Researcher: The binder covers a stretch of β-sheet, with its bordering loops and helices, on a YbjN domain-containing protein from Pseudomonadota.

Target: MRLPLLAAILFALAAPPSTAGDASVQARLDARGIRYEIDGDGDYKVVVSYKAEHRTQLVFVSGASESIQGLMVREVFSPAGKVGADAVAAKAMDLLAESRTLKIGAWEIAGDVLYYVIKLPDSVDATQLEAAIDIAAETADNKEIELSGAKDEL

Starting minibinder: QPDFPSNALDLLKAYLRALADADPPADDPDDNYLPPSNSPEFQALTRAIKQARDDDRRRRQEQQ

The predicted pose of the binder on its target:
Amino acid sequence: MRLPLLAAILFALAAPPSTAGDASVQARLDARGIRYEIDGDGDYKVVVSYKAEHRTQLVFVSGASESIQGLMVREVFSPAGKVGADAVAAKAMDLLAESRTLKIGAWEIAGDVLYYVIKLPDSVDATQLEAAIDIAAETADNKEIELSGAKDEL
Amino acid sequence: QPDFPSNALDLLKAYLRALADADPPADDPDDNYLPPSNSPEFQALTRAIKQARDDDRRRRQEQQ
Repeated sequence: MRLPLLAAILFALAAPPSTAGDASVQARLDARGIRYEIDGDGDYKVVVSYKAEHRTQLVFVSGASESIQGLMVREVFSPAGKVGADAVAAKAMDLLAESRTLKIGAWEIAGDVLYYVIKLPDSVDATQLEAAIDIAAETADNKEIELSGAKDEL
Repeated sequence: QPDFPSNALDLLKAYLRALADADPPADDPDDNYLPPSNSPEFQALTRAIKQARDDDRRRRQEQQ
């Protein structure tokens, strides 16, 4: 009648695996009814729809957080469009200056692709995470409109 | 080093517009999120975008 030690119960609650997503992110998204897909490296993909404008925007929520000086940081980022390779240097200073006025994120360029990137304390609650997703989507979508210039002939 | 596919973001935006046009109105009027897509095309396009960002970060960390 000796009960075996229940080490298996202990490990099941310790930490989610980062490659299968993050249970704390999933819980916050689920609490807001945000629909998402987890990709193969554990990041969350969310698509925001602006139905009246017939527009959409993709947002990523990183499935991993980073510890920096004891702060747990999670990225929320959205691709905004292309900044042609021959124009990157000319736009970089303007984008850097604009990032000073963006309250919770900044522009980043990787290759010729422009991203809006928000770096959050991972302690944000579900409503705050949703707000960051919506801000990233709207900011990146507005920049895409500016970069495309294509609206004038449709 | 392979280049970021020049048309991947354009194809992604076209794909997402098609999904949004097909999506019925949500029962919750505050629900502005599309249902997840498990199509191989969507997965390939979104991976290409993330791969370019990850490759650029790694290159900058390792460059002279």

How do they fit together?

Modeller: The binder's two helices lie across the sheet, and the loop between them pairs with a target strand. All the structures and binding effects we discuss are computed, not measured.

Researcher: Take Y33M/T46Q/D56I. Binder Y33 rests on target I34, V46 and V48 and hydrogen-bonds to R35, E130 and D134. Binder T46 meets target K45, L58 and F60, and binder D56 touches target A110.

Modeller: Predicted affinity falls sharply, so the start remains the current lead. No reliable bound arrangement emerges. Losing the aromatic ring may matter, but the swaps cannot be separated.

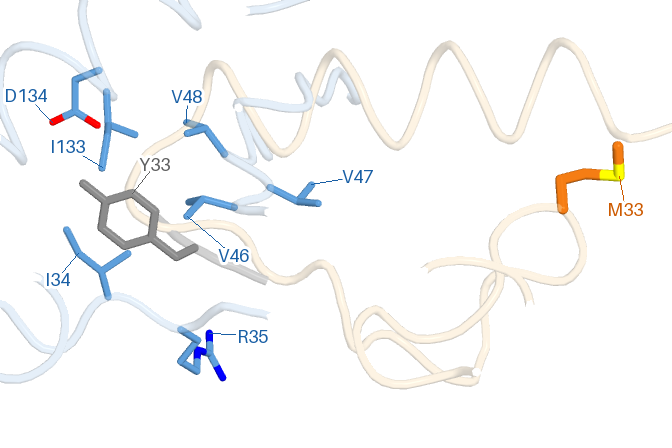
Y33M overlaid on the earlier pose near target I34, V46 and V48, with the old side chain gray, the new one orange and target residues blue. Dashes in these pictures mark polar contacts in a single prediction; the text goes by what most predictions agree on, which may be fewer bonds.

Researcher: What about D31V? This loop aspartate forms a salt bridge with target R35.

Modeller: It is expected to reduce affinity. Valine leans on target Y50 instead, probably a poor exchange for the charge pair.

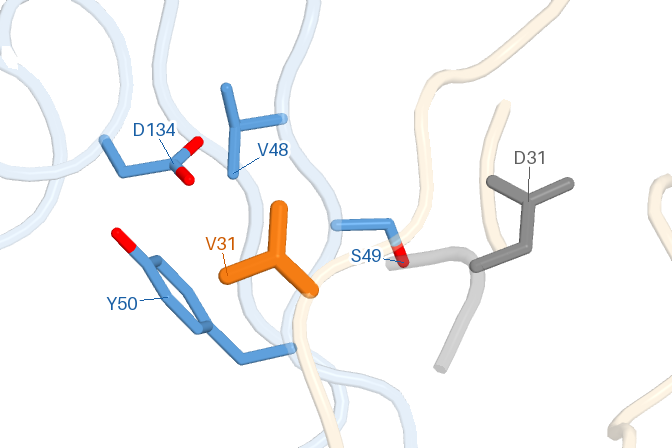
D31V near target S49 and Y50, with the old binder overlaid on the new pose.

Researcher: And L9W, where the first helix sits against target P79 and G81?

Modeller: Predicted affinity is essentially unchanged, and the swap is not kept. Tryptophan also reaches target A80 and K82, but binder K13 and Q43 lose hydrogen bonds, perhaps offsetting that.

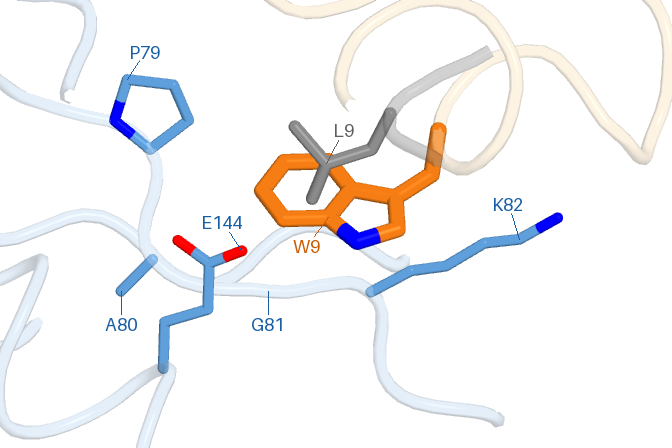
L9W beside target P79, A80, G81 and K82.

Researcher: Consider L9W/Y33F/Q43N. Alongside the leucine and tyrosine already described, it replaces a second-helix glutamine that hydrogen-bonds to target E37.

Modeller: Predicted affinity rises, making this the current lead. Tryptophan again spans target P79 to K82. Phenylalanine keeps the hydrophobic contacts without the hydroxyl's bonds to target E130 and D134, and asparagine bonds to target E37 and K45. Since L9W alone is neutral, the gain likely needs at least one of the others.

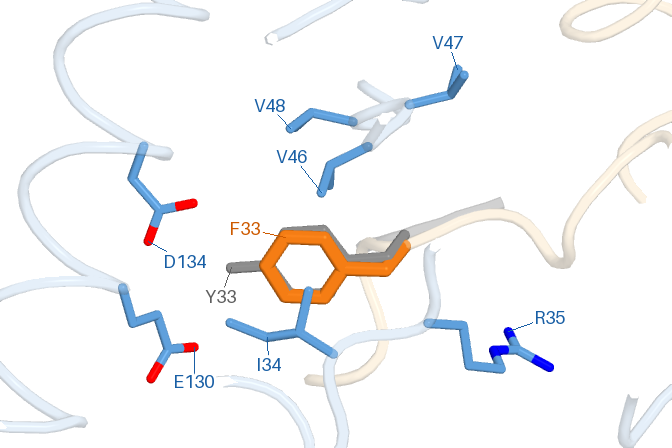
Y33F among target I34, V46, V48, E130 and D134.

Researcher: How does K13F/R17K/A20H fare? In the first helix, K13 grazes target E144, R17 bonds to the backbone of target H54, and A20 brushes target H54 to T56.

Modeller: The calculation strongly disfavors it and cannot place the binder with confidence. Bulkier side chains at 13 and 20 may crowd this helix face.

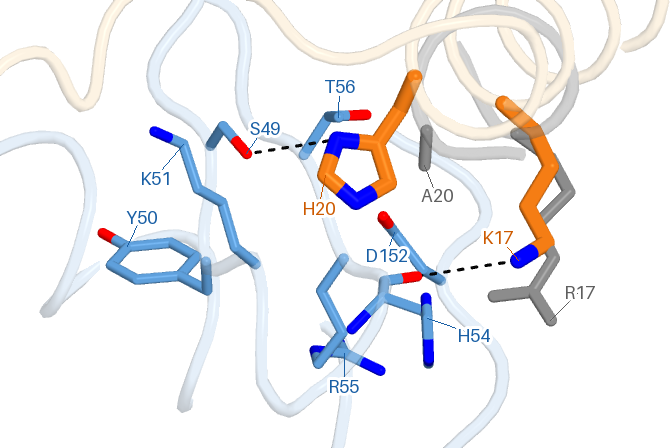
A20H and R17K near target H54, R55 and T56.

Researcher: N38Y changes a loop residue whose backbone bonds to target E37. What follows?

Modeller: Predicted affinity decreases. Tyrosine lies against target E37 without that hydrogen bond, and binder L16 and P35 lose contacts, suggesting the ring shifts the fit.

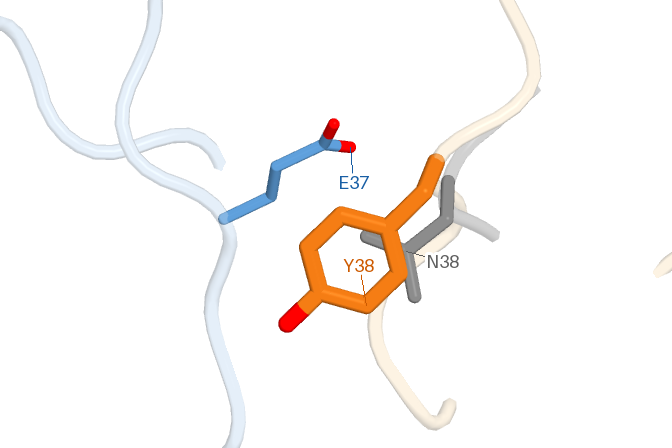
N38Y beside target E37.

Researcher: And F4M/P5I/L19E? Near the binder's N-terminus, F4 touches target V113 and bonds through its backbone to target K82, which binder P5 skims. Binder L19, in the first helix, has no lasting contact.

Modeller: This is expected to reduce affinity. Methionine and glutamate find no steady partner, and isoleucine only grazes target V113. A loosened terminus may contribute.

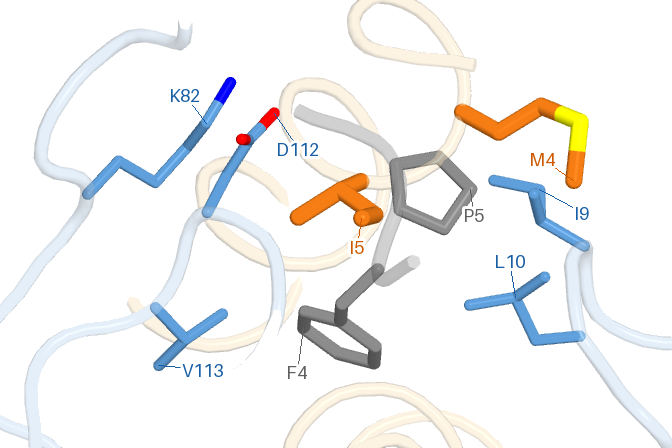
F4M and P5I near target K82, D112 and V113, with the old binder overlaid on the new pose.

Researcher: What of S6D, at a loop serine that hydrogen-bonds to target K82?

Modeller: Predicted affinity increases, and S6D joins the current lead. The hydrogen bond becomes a salt bridge, which apparently outweighs repulsion from nearby target D112.

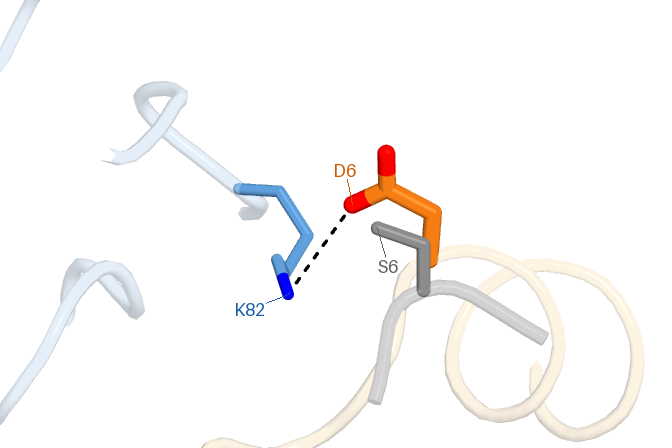
S6D beside target K82.

Researcher: Take D3Q/F4L/T46S. Binder D3 has no steady partner, F4's backbone bonds to target K82, and T46 bonds to target K45 while nestling against target L58 and F60.

Modeller: The calculation disfavors it. Neither new terminal residue holds the target. Serine keeps the hydrogen bond but loses the packing, so threonine's methyl group may matter.

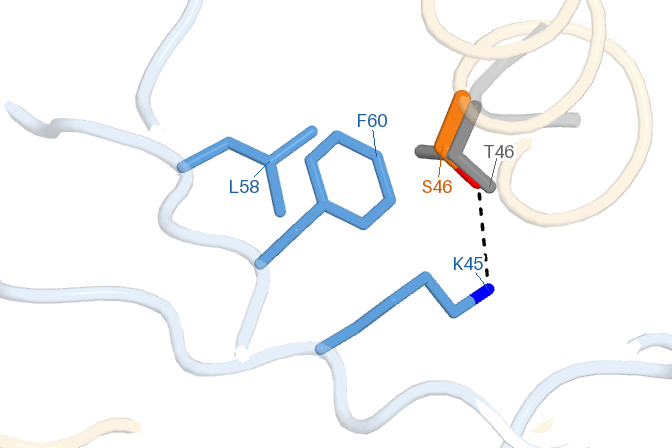
T46S near target K45, L58 and F60.

Researcher: What about D23L, where the binder's loop forms a salt bridge with target K51?

Modeller: Predicted affinity falls steeply. Leucine makes no lasting contact, which suggests the charge pair anchors this end of the loop.

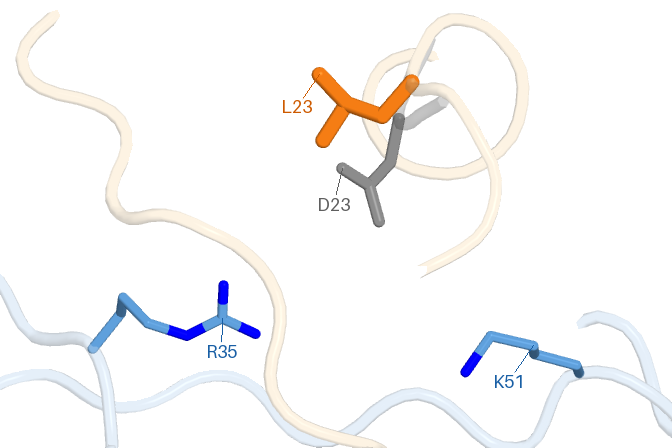
D23L near target R35 and K51.

Researcher: And L34M? This loop leucine pairs backbone to backbone with target V47 and rests on target V47 and S49.

Modeller: It is expected to reduce affinity greatly. Methionine keeps the same contacts, so they do not explain the result, though packing shifts elsewhere. Its greater flexibility might be a cost.

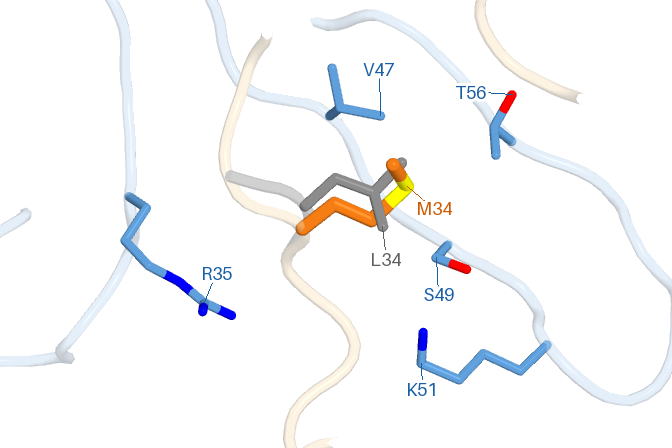
L34M beside target V47 and S49.

Researcher: Consider D3G/F4M/D10K. Neither binder aspartate has a steady contact in the current lead, and F4 has its backbone bond to target K82.

Modeller: Predicted affinity decreases. Methionine's backbone bonds to target K82 and D112 and it touches target V113, while glycine skims target D112 and lysine stays free. Packing lost at binder L16 and I49 may outweigh these additions.

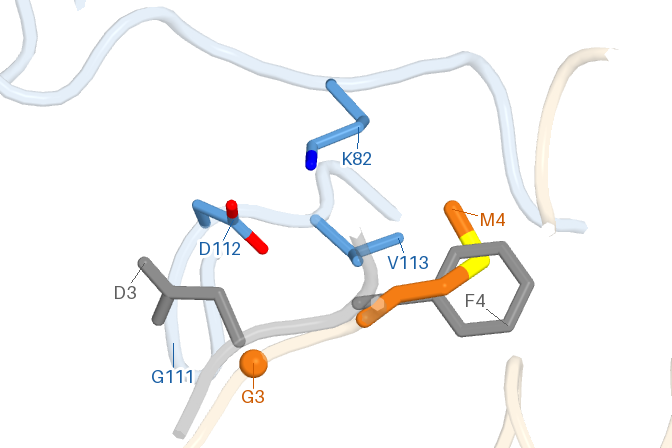
F4M and D3G near target K82, D112 and V113.

Researcher: How about F4L/L34I/A52V? Binder F4 bonds to target K82, L34 sits on target V47 and S49, and A52, in the second helix, just reaches target Y115.

Modeller: The calculation favors this design, which becomes the current lead. Leucine rests on target K82 and V113, with a backbone bond to target D112. Isoleucine preserves the strand pairing, and valine meets target A110 and V113. Fuller hydrophobic cover and isoleucine's preference for strands could both help, but neither is isolated.

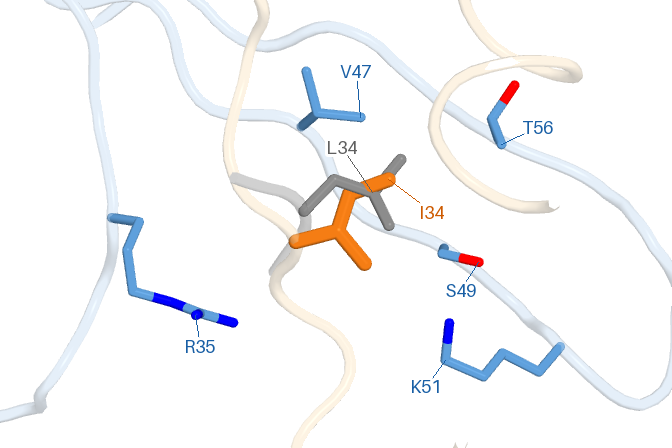
L34I beside target V47 and S49.

Researcher: And R17I/A20P/P36I? Binder R17 brushes target T56, A20 brushes target S49 and T56, and the loop's P36 lies against target R35, Y36, E37 and V47.

Modeller: Predicted affinity falls a long way. Binder I17 still grazes target T56, P20 loses touch, and I36 trades target R35 for K45 and V46. Proline may distort the first helix, and removing it at 36 may slacken the loop.

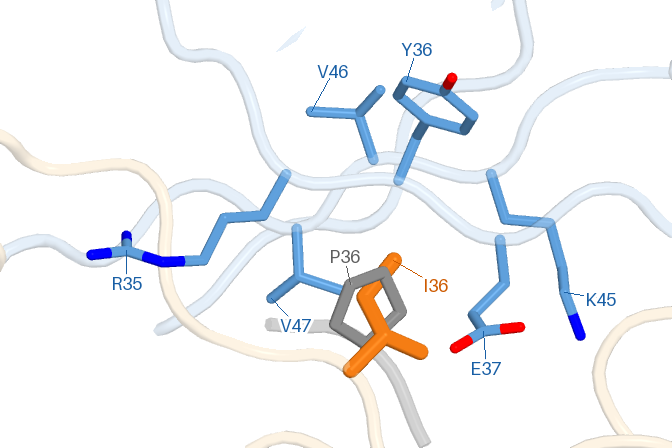
P36I among target R35, Y36, E37, K45 and V47.

Researcher: What does D3R do? That binder aspartate now sits against target D112, another acid.

Modeller: It is expected to enhance affinity and is carried forward. Arginine lies against target D112, and binder P2 gains contact with target G111. No salt bridge appears, so relief of repulsion is the likelier reason.

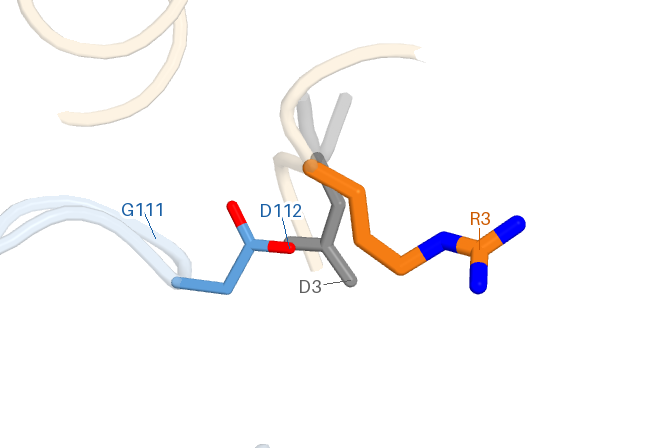
D3R beside target G111 and D112.

Researcher: Take P36F/R53A/D56V. Binder P36 touches target R35 to E37 and V47. In the second helix, R53 forms salt bridges with target E75 and E108 and lies across target F77, A110 and Y115, while D56 meets target A110.

Modeller: Predicted affinity decreases sharply. Phenylalanine shifts contacts as isoleucine does at 36, valine keeps target A110, and alanine only brushes target A110 and Y115. The lost salt bridges are a plausible cause, as is the lost proline.

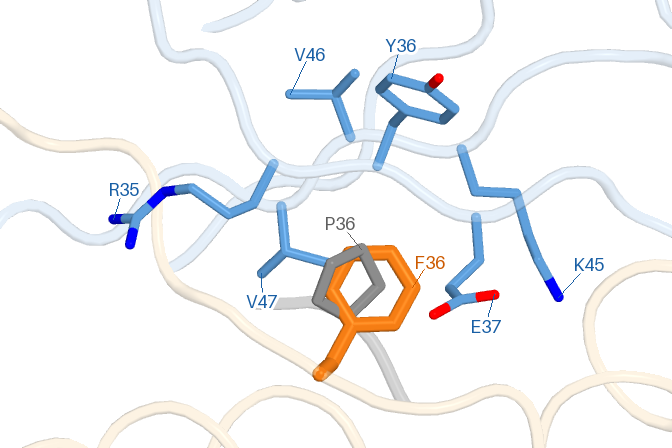
P36F among target R35, Y36, E37, K45 and V47.

Researcher: Which design comes out best overall?

Modeller: The one carrying D3R/F4L/S6D/L9W/Y33F/L34I/Q43N/A52V. Its predicted affinity is far above the start's, and its interface is confidently modelled.

Sequence: QPRLPDNAWDLLKAYLRALADADPPADDPDDNFIPPSNSPEFNALTRAIKQVRDDDRRRRQEQQ

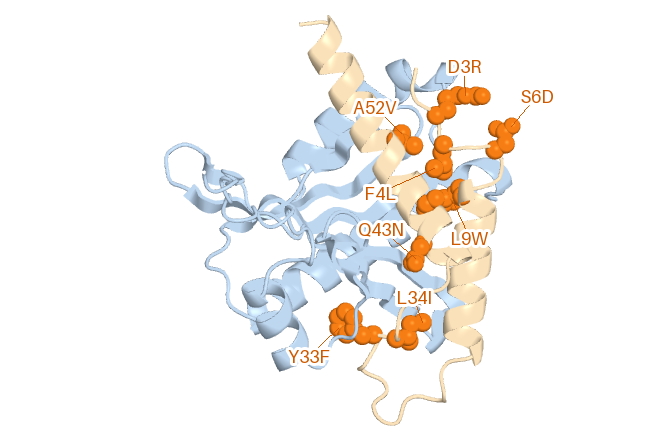
The final complex, with the target pale blue, the binder pale orange and side chains that differ from the start as orange spheres.

Researcher: So what does this target want from a binder?

Modeller: The predictions favor matched charges around a hydrophobic center. Single swaps give the clearest evidence: acids at binder 6 and 23 for target K82 and K51, aspartate over valine at 31, and arginine over aspartate at 3, beside target D112.

Combined swaps and contacts suggest the rest. The binder's loop suits an aromatic at 33, leucine or isoleucine at 34 against target V47, and proline at 36. Its second helix suits threonine at 46 over target L58 and F60, a hydrophobe at 49, and bases at 50 and 53 facing the target's acidic patches. Binder L4 and V52 cover target V113.

The predictions argue against methionine at 34, tyrosine at 38 and removing the acid at 23, and more tentatively against bulk or proline at 20.